The target is a thioesterase domain-containing protein from Oenococcus oeni.

Target sequence: MNNELAFFLYVTNYIEVESKLLFMNVYDALKIRFVKIDKDQTILEIPITDAILQPAGIIHGGINAFMAEAAASIAAKENVSEDKTVLGLSVNTNQIRPVSLKTGNALQAVAIPEHRGRTTQVWSVKTYVDGIGKATTVSTVTLYIKDK

Starting minibinder: HSSPGSSDSREERAAEIADLQKDKERVMKIIRKKEAKLEEIDEEKEDLKENFGDSKIGKKELKKLDMEEELVELVIRKGYDVIEALEKQIAELQ

Predicted starting complex, target first:
């Protein structure tokens, strides 16, 4: 009896740890949610929490750049065939309005295409607090398309 | 008149039953937690299917959730196997 119980507890804990290693990616770690994904638009959302703030209490510029690259990369992949891979080439982010815990609950990144070529794509990405109002950042993301 | 070891055997069996009941409670707590997790996964899968099921990343995330669901279901089934074994042992001691 104790052996069966001990084995069950061991296996249960092992599966829980292994699930985190196998299934947790950066989107899970940052609690990023898909709001919309299609060929002409991608919208991602990240909750505004202490985990994404820099020491002065506003969203870290790296988070803004990450959200822009992520939204553009997902959108770019929807525009290419399965035999292609999409690689981020550059991200240029201009931070216009600071965002803190008091500004709202979530930051949305909205990616819209500027250029969809055979070897390159360019996406414009703007971020919004709670999906409304004026953009808090504006980014240009350039992606390279190559064969797998 | 019972044998000298008879009351010691009853006390040993009662203590053993109490331990087995405690083990059963531990396993049931795990099962309930995993059943709640399974419901969360089902809700997440339905949302992904409805909103993003045709997208490449949506399909990839659905496959990930299917694999996670299989592991959770396995834990639940094994947990109930352990419950059944514990119940049989308690019955044999009574």

All structures and binding effects here are predictions from computer-generated interfaces, not measurements.

## Variant 1

With E61S, L71D and Q89W, all in the binder's second helix, the modelled interface deteriorates badly. No reliable pose emerges, so only the old contacts offer clues. E61 lies against target F34 and L71 against target I15 and F23, while Q89 has no stable partner. Putting aspartate against a hydrophobic patch is plausibly costly, though the mutations cannot be separated.

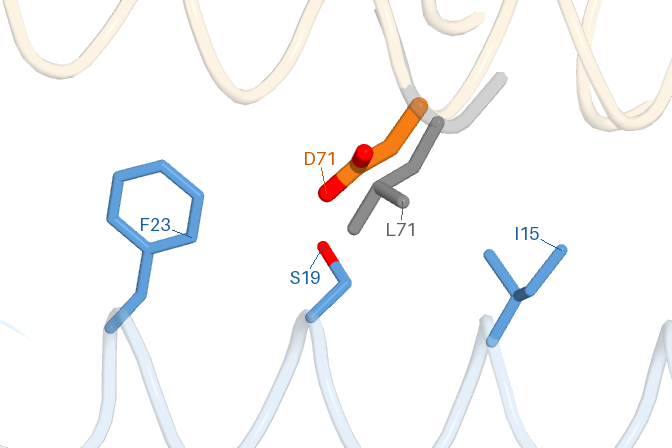
L71D beside target I15, S19 and F23, with the old side chain in gray, the new one in orange and target residues in blue. Dashes in these pictures mark polar contacts in a single prediction; the text goes by what most predictions agree on, which may be fewer bonds.

## Variant 2

The pair E61L and V75I is predicted to bind worse than the starting design. Both look reasonable locally: L61 keeps target F34 while removing a negative charge near target D28, and I75 still meets target F8, T12 and I15. Between them along the helix, however, binder K64 loses its hydrogen bond to the backbone of target F23, and binder M67 and L71 leave that ring for target L22 and S19. This rearrangement may contribute.

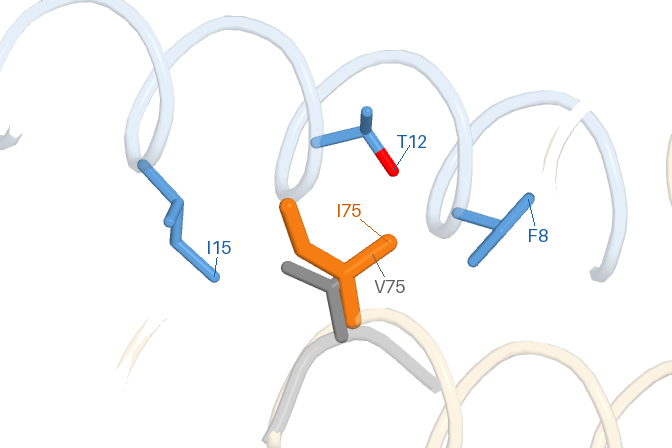
V75I with target F8, T12 and I15.

## Variant 3

Combining F52V with E61L and V75I gives what is expected to be a much stronger binder, and all three are carried forward. Since only F52V distinguishes this from variant 2, it makes the difference in this background.

At the end of the first helix, F52 lies across target strand residues F34 to I37; valine gives up V35 but keeps the rest. Binder D47 gains a salt bridge to target R33, and binder L65 reaches target F23, although the F23 contacts lost in variant 2 are lost here too. The smaller side chain probably lets the helix sit better against the strand.

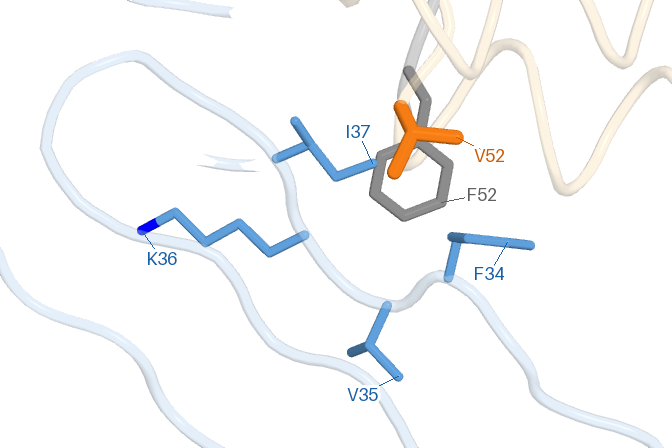
F52V with target F34, V35, K36 and I37.

## Variant 4

K56R, E68D and A85L together are predicted to bind far worse than the new incumbent. R56 preserves the lysine's hydrogen bonds to the backbone of target K77 and V80 and adds a salt bridge to target E82, while L85 extends from target E4 to M1. But the shorter D68 no longer reaches target F23, and binder K64 loses both that ring and its salt bridge to target D28. The binder's K34 also cedes target E16 to its neighbour K33. The losses seem to outweigh the gains.

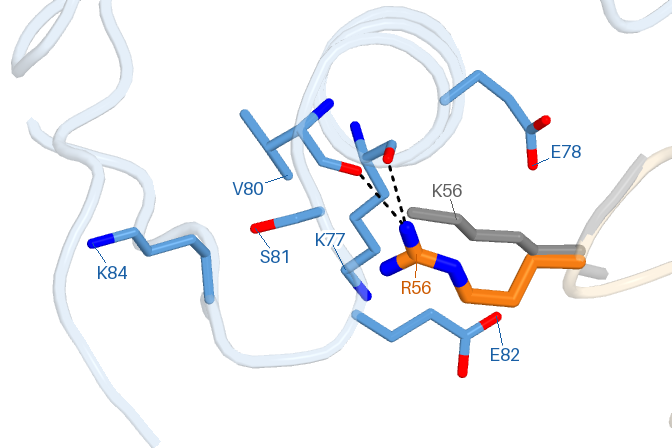
K56R with target K77, E78, V80 and E82.

## Variant 5

V27F, V52Q and S55H cause the modelled interface to deteriorate sharply, leaving no trustworthy pose. In the incumbent, V27 touches target F8, V52 rests on the target's F34 strand, and S55, in the loop between the binder's helices, meets target I37. Each replacement is larger, so crowding is a possible explanation.

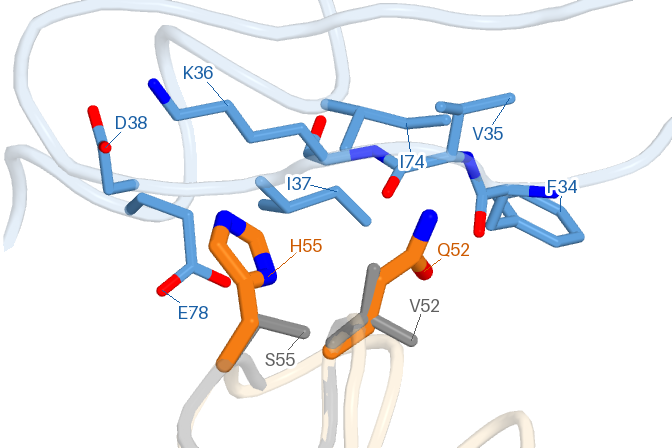
V52Q and S55H, laid onto the earlier design's pose, near target F34, K36 and I37.

## Variant 6

The variant carrying V52W and V82A is expected to be a far weaker binder. Where valine fits against target F34, K36 and I37, tryptophan makes no lasting contact, in keeping with a site that prefers something compact. Toward the binder's C-terminus, A82 retains target F8 but gives up E4, which may add to the cost.

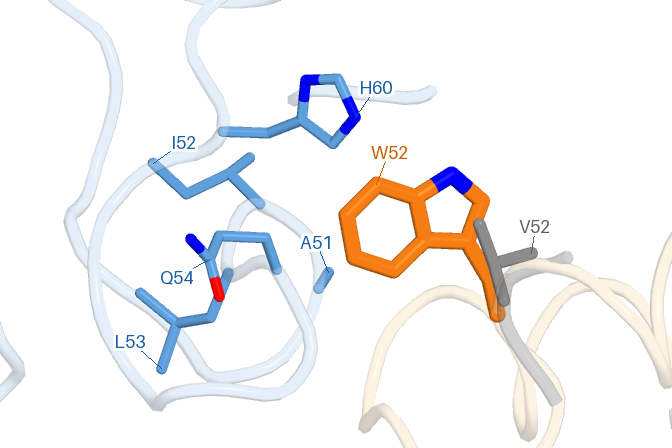
V52W, with the old binder laid onto the new pose, near target A51, I52, L53, Q54 and H60.

## Variant 7

N51Y with K56Y is predicted to bind much worse. N51 rests on target V35, whereas tyrosine only grazes V35 and F34. At the start of the second helix, Y56 keeps the backbone hydrogen bond to target E78 and finds target K148, but loses the lysine's bonds to the backbone of target K77 and V80. A flexible, positively charged side chain probably suits the carbonyls at the end of this target helix better than a ring does.

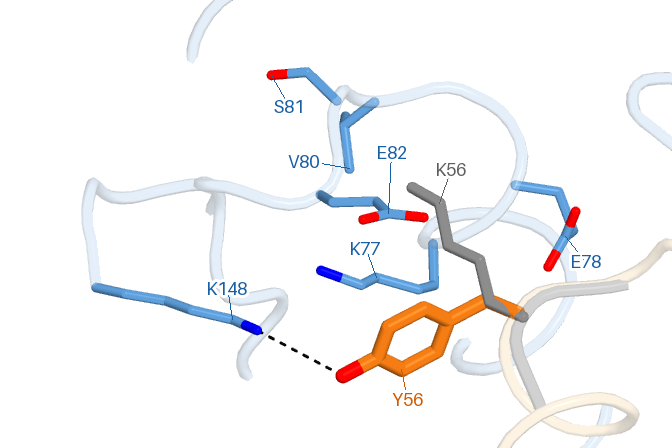
K56Y with target K77, E78, V80 and K148.

## Variant 8

L20M and L86M leave predicted binding essentially unchanged, so the incumbent stays. Both leucines only brush target N2. M20 does the same, while M86 settles against target E4 and L5, and binder D23 gains a hydrogen bond to the backbone of N2. These additions at the edge of the interface apparently count for little.

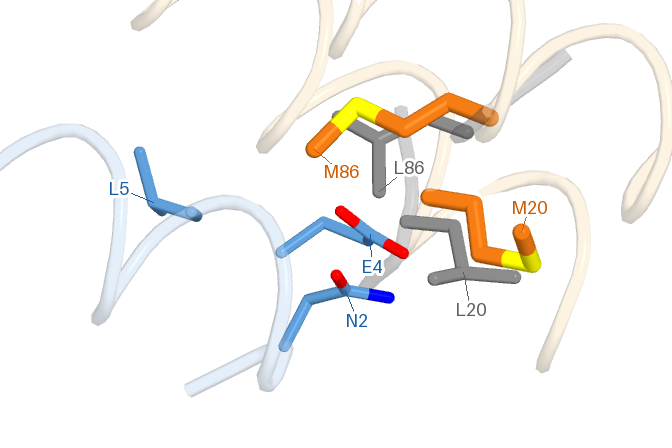
L86M and L20M with target N2, E4 and L5.

## Variant 9

With I57Y and L71M the modelled interface improves, and this variant becomes the incumbent. Y57 keeps isoleucine's contacts with target F34, I37 and I74 and adds a hydrogen bond from its backbone to target E78. M71 has the same partners as leucine, target I15, E18 and S19. The ring may fill its hydrophobic site more fully, and flexible methionine may follow the target helix more closely, but neither is tested alone.

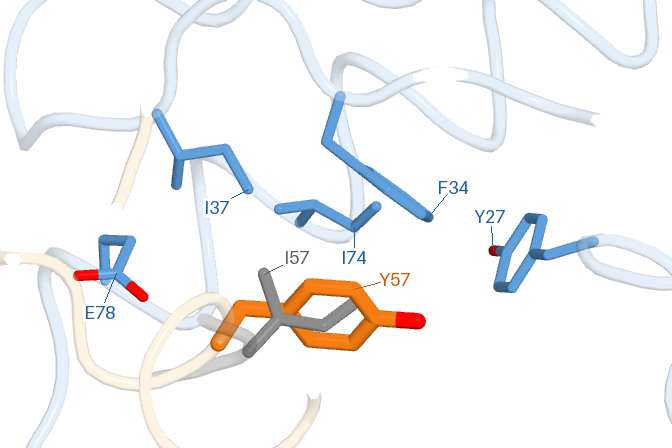
I57Y with target Y27, F34, I37, I74 and E78.

## Variant 10

R26F, K34S and E68D yield what is expected to be a much weaker binder. F26 turns a glancing contact with target L9 into a steady one, but S34 cannot keep the salt bridge to target E16, which binder K33 takes over. As in variant 4, D68 falls short of target F23, and binder K64 and L65 lose that ring too. The repetition suggests that glutamate's extra methylene matters here.

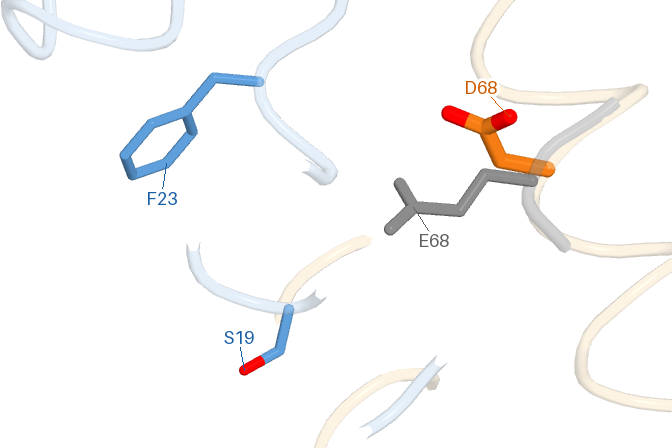
E68D with target S19 and F23.

## Variant 11

D47E, Y57F and K78Q are predicted to bind about as well as the incumbent and are not kept. Each preserves its role: E47 pairs with target R33, Q78 lies against target F8, and F57 holds the tyrosine's contacts while adding target Y27. Unless opposing effects cancel, the hydroxyl of binder Y57 is dispensable.

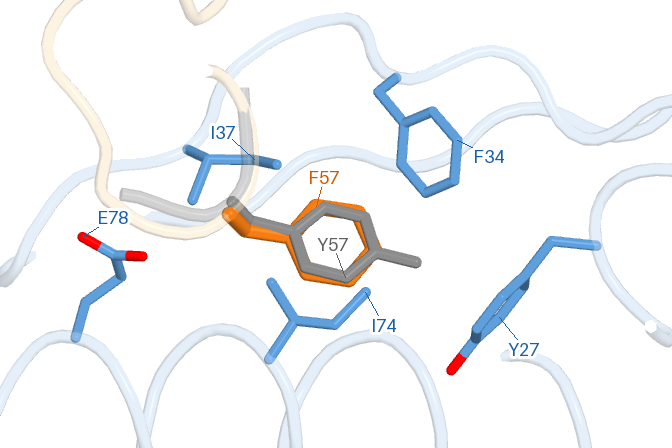
Y57F with target Y27, F34, I37, I74 and E78.

## Variant 12

Under V52Q and Y57W the modelled interface deteriorates considerably. Q52 hydrogen-bonds to the backbone of target F34 but loses target K36. W57 keeps the hydrophobic contacts and reaches target Y27, yet its backbone no longer bonds to target E78, and binder K64 loses its salt bridge to target D28. Both larger side chains meet target F34 and I37, so they may overfill a shared space.

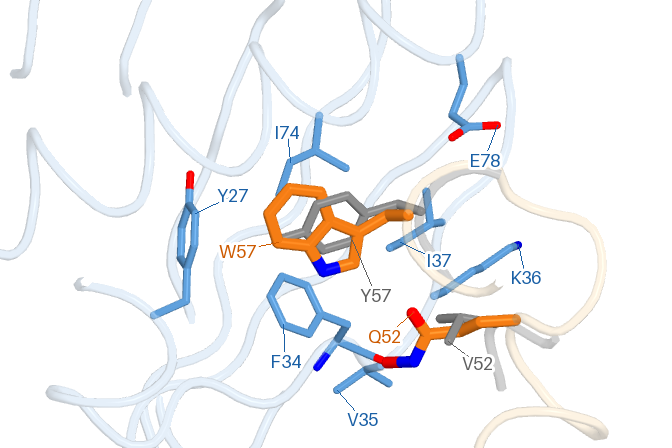
Y57W and V52Q with target Y27, F34, K36, I37, I74 and E78.

## Variant 13

L61I plus L86Q is predicted to bind worse. Isoleucine still touches target F34, while Q86 gives up a marginal contact with target N2 and its neighbour A85 loses target E4. These modest changes do not clearly explain the result, although a β-branched residue such as isoleucine is generally less comfortable in a helix than leucine.

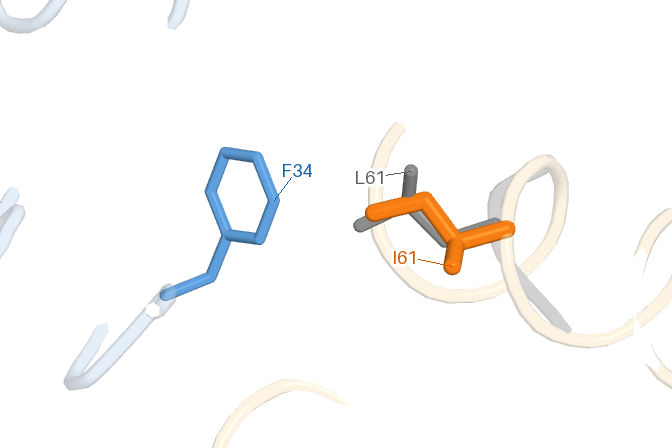
L61I with target F34.

## Variant 14

D23E and I30F, both in the binder's first helix, are expected to make a far weaker binder. Each gains a partner: E23 adds target N2 to L5, and F30 adds target T12 to F8. Between them, though, binder V27 loses target F8. The larger side chains may hold the two helices of binder and target apart at this point.

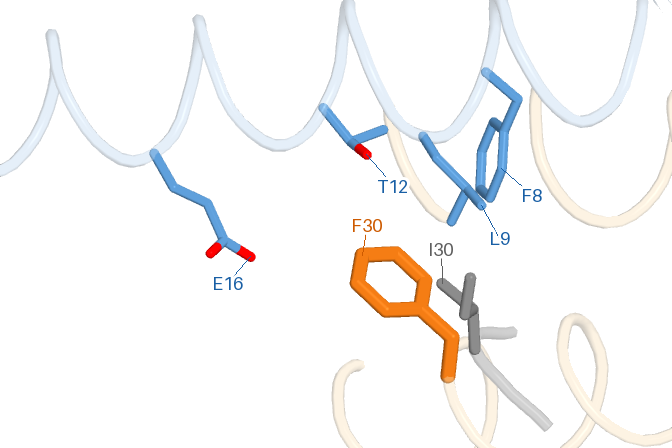
I30F with target F8, L9, T12 and E16.

## Variant 15

Pairing D23E with I75M makes the modelled interface deteriorate steeply. E23 touches target L5 just as aspartate does. M75 keeps target T12 and I15 but loses F8, which both valine and isoleucine reach, suggesting that a branch near the backbone helps. Binder E44 also comes unfavorably close to target D28. Since D23E appears in both this variant and the previous one, it may share the blame.

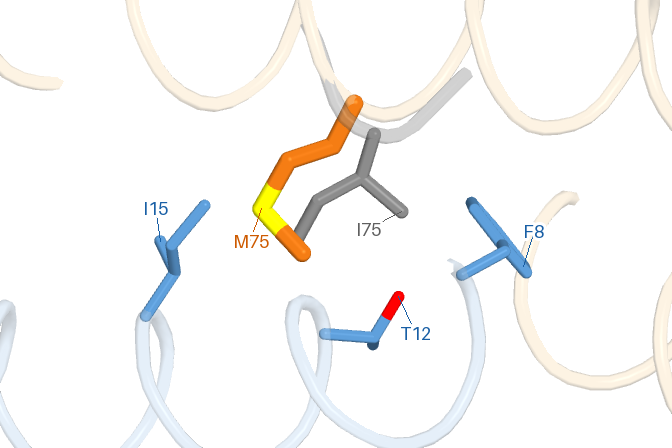
I75M with target F8, T12 and I15.

## Variant 16

K78Q and V82T are predicted to bind better, and both enter the incumbent. Q78 adds target F7 to the lysine's contact with F8. T82 keeps valine's shape and its partners, target E4 and F8, with a hydroxyl that may suit this partly polar spot. Farther along the helix, binder M67 and M71 engage target F23, and binder K64 recovers its hydrogen bond to that residue's backbone. K78Q brings no net gain in variant 11, which points tentatively to V82T or to the combination.

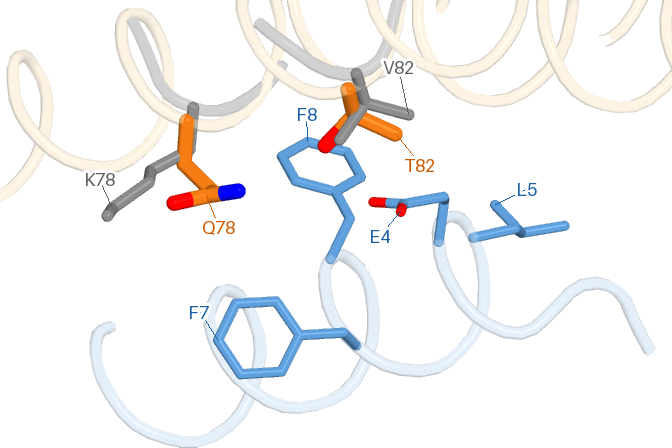
V82T and K78Q with target E4, L5, F7 and F8.

## Variant 17

With L48I and I83V the modelled interface holds about level, and the incumbent is retained. I48 loses leucine's contact with target F34, while position 83 has no steady target partner in either form. Binder V52, Y57 and L61 still cover F34, which may explain the tolerance.

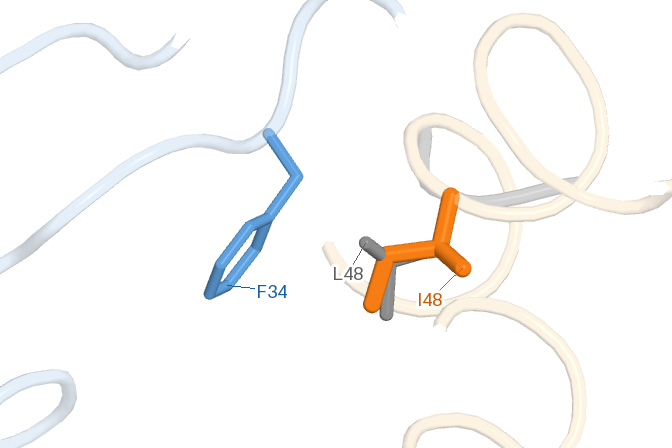
L48I with target F34.

## Variant 18

The combination of I30Y, S55D and L61I is expected to be a much weaker binder, and no dependable pose is found. Y30 puts a ring where isoleucine meets target F8, D55 places a charge beside hydrophobic target I37, and I61 repeats a mutation from variant 13. Any of them could be responsible.

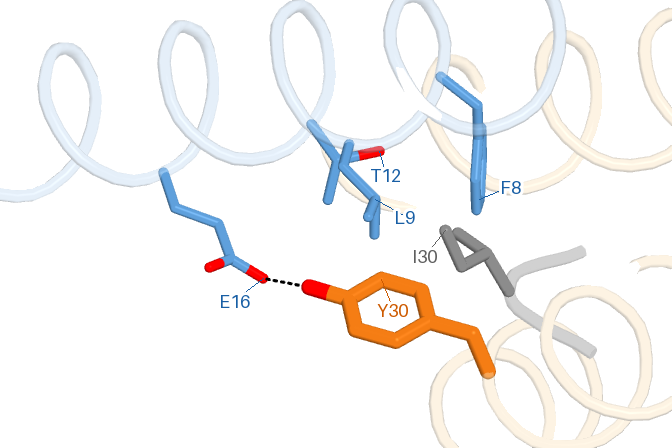
I30Y with target F8, L9, T12 and E16.

## What the predictions favor

The best design is variant 16, which carries F52V, I57Y, E61L, L71M, V75I, K78Q and V82T and is predicted to bind far better than the start, with a confidently modelled interface.

Final sequence: HSSPGSSDSREERAAEIADLQKDKERVMKIIRKKEAKLEEIDEEKEDLKENVGDSKYGKKLLKKLDMEEEMVELIIRQGYDTIEALEKQIAELQ

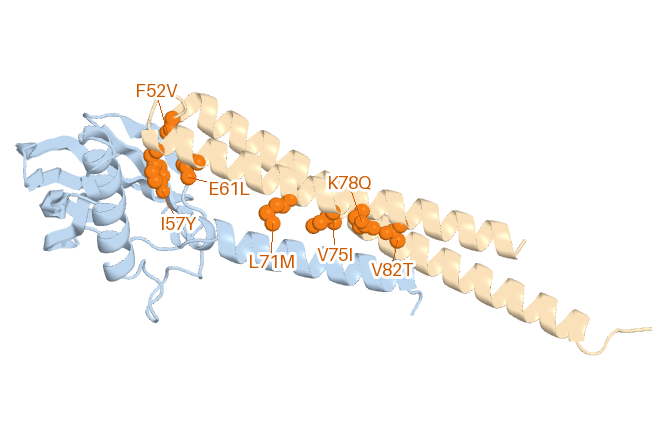
The final complex, with the target in pale blue, the binder in pale orange and side chains that differ from the start as orange spheres.

Around target F34, I37 and I74, the predictions favor a compact valine at binder position 52, a single aromatic ring at 57 and leucine at 61. Along the target helix bearing F8, T12 and I15, they favor branched aliphatic residues at binder positions 27, 30 and 75, with glutamine at 78 and threonine at 82. Target F23 is best served by longer side chains, with binder K64, M67, E68 and M71 gathered around it.

The favored designs also keep the polar contacts: binder K34 with target E16, binder D47 with target R33, binder K64 with target D28, and binder K56 with the backbone of target K77 and V80.

Most mutations come in groups, so the warnings are provisional. The predictions argue against large side chains at binder positions 27, 30 and 52, tyrosine at 56, tryptophan at 57, methionine at 75, glutamate at 23 and aspartate at 55, 68 or 71. They favor a close fit on the target's hydrophobic patches over bulk that reaches new partners at the expense of existing ones.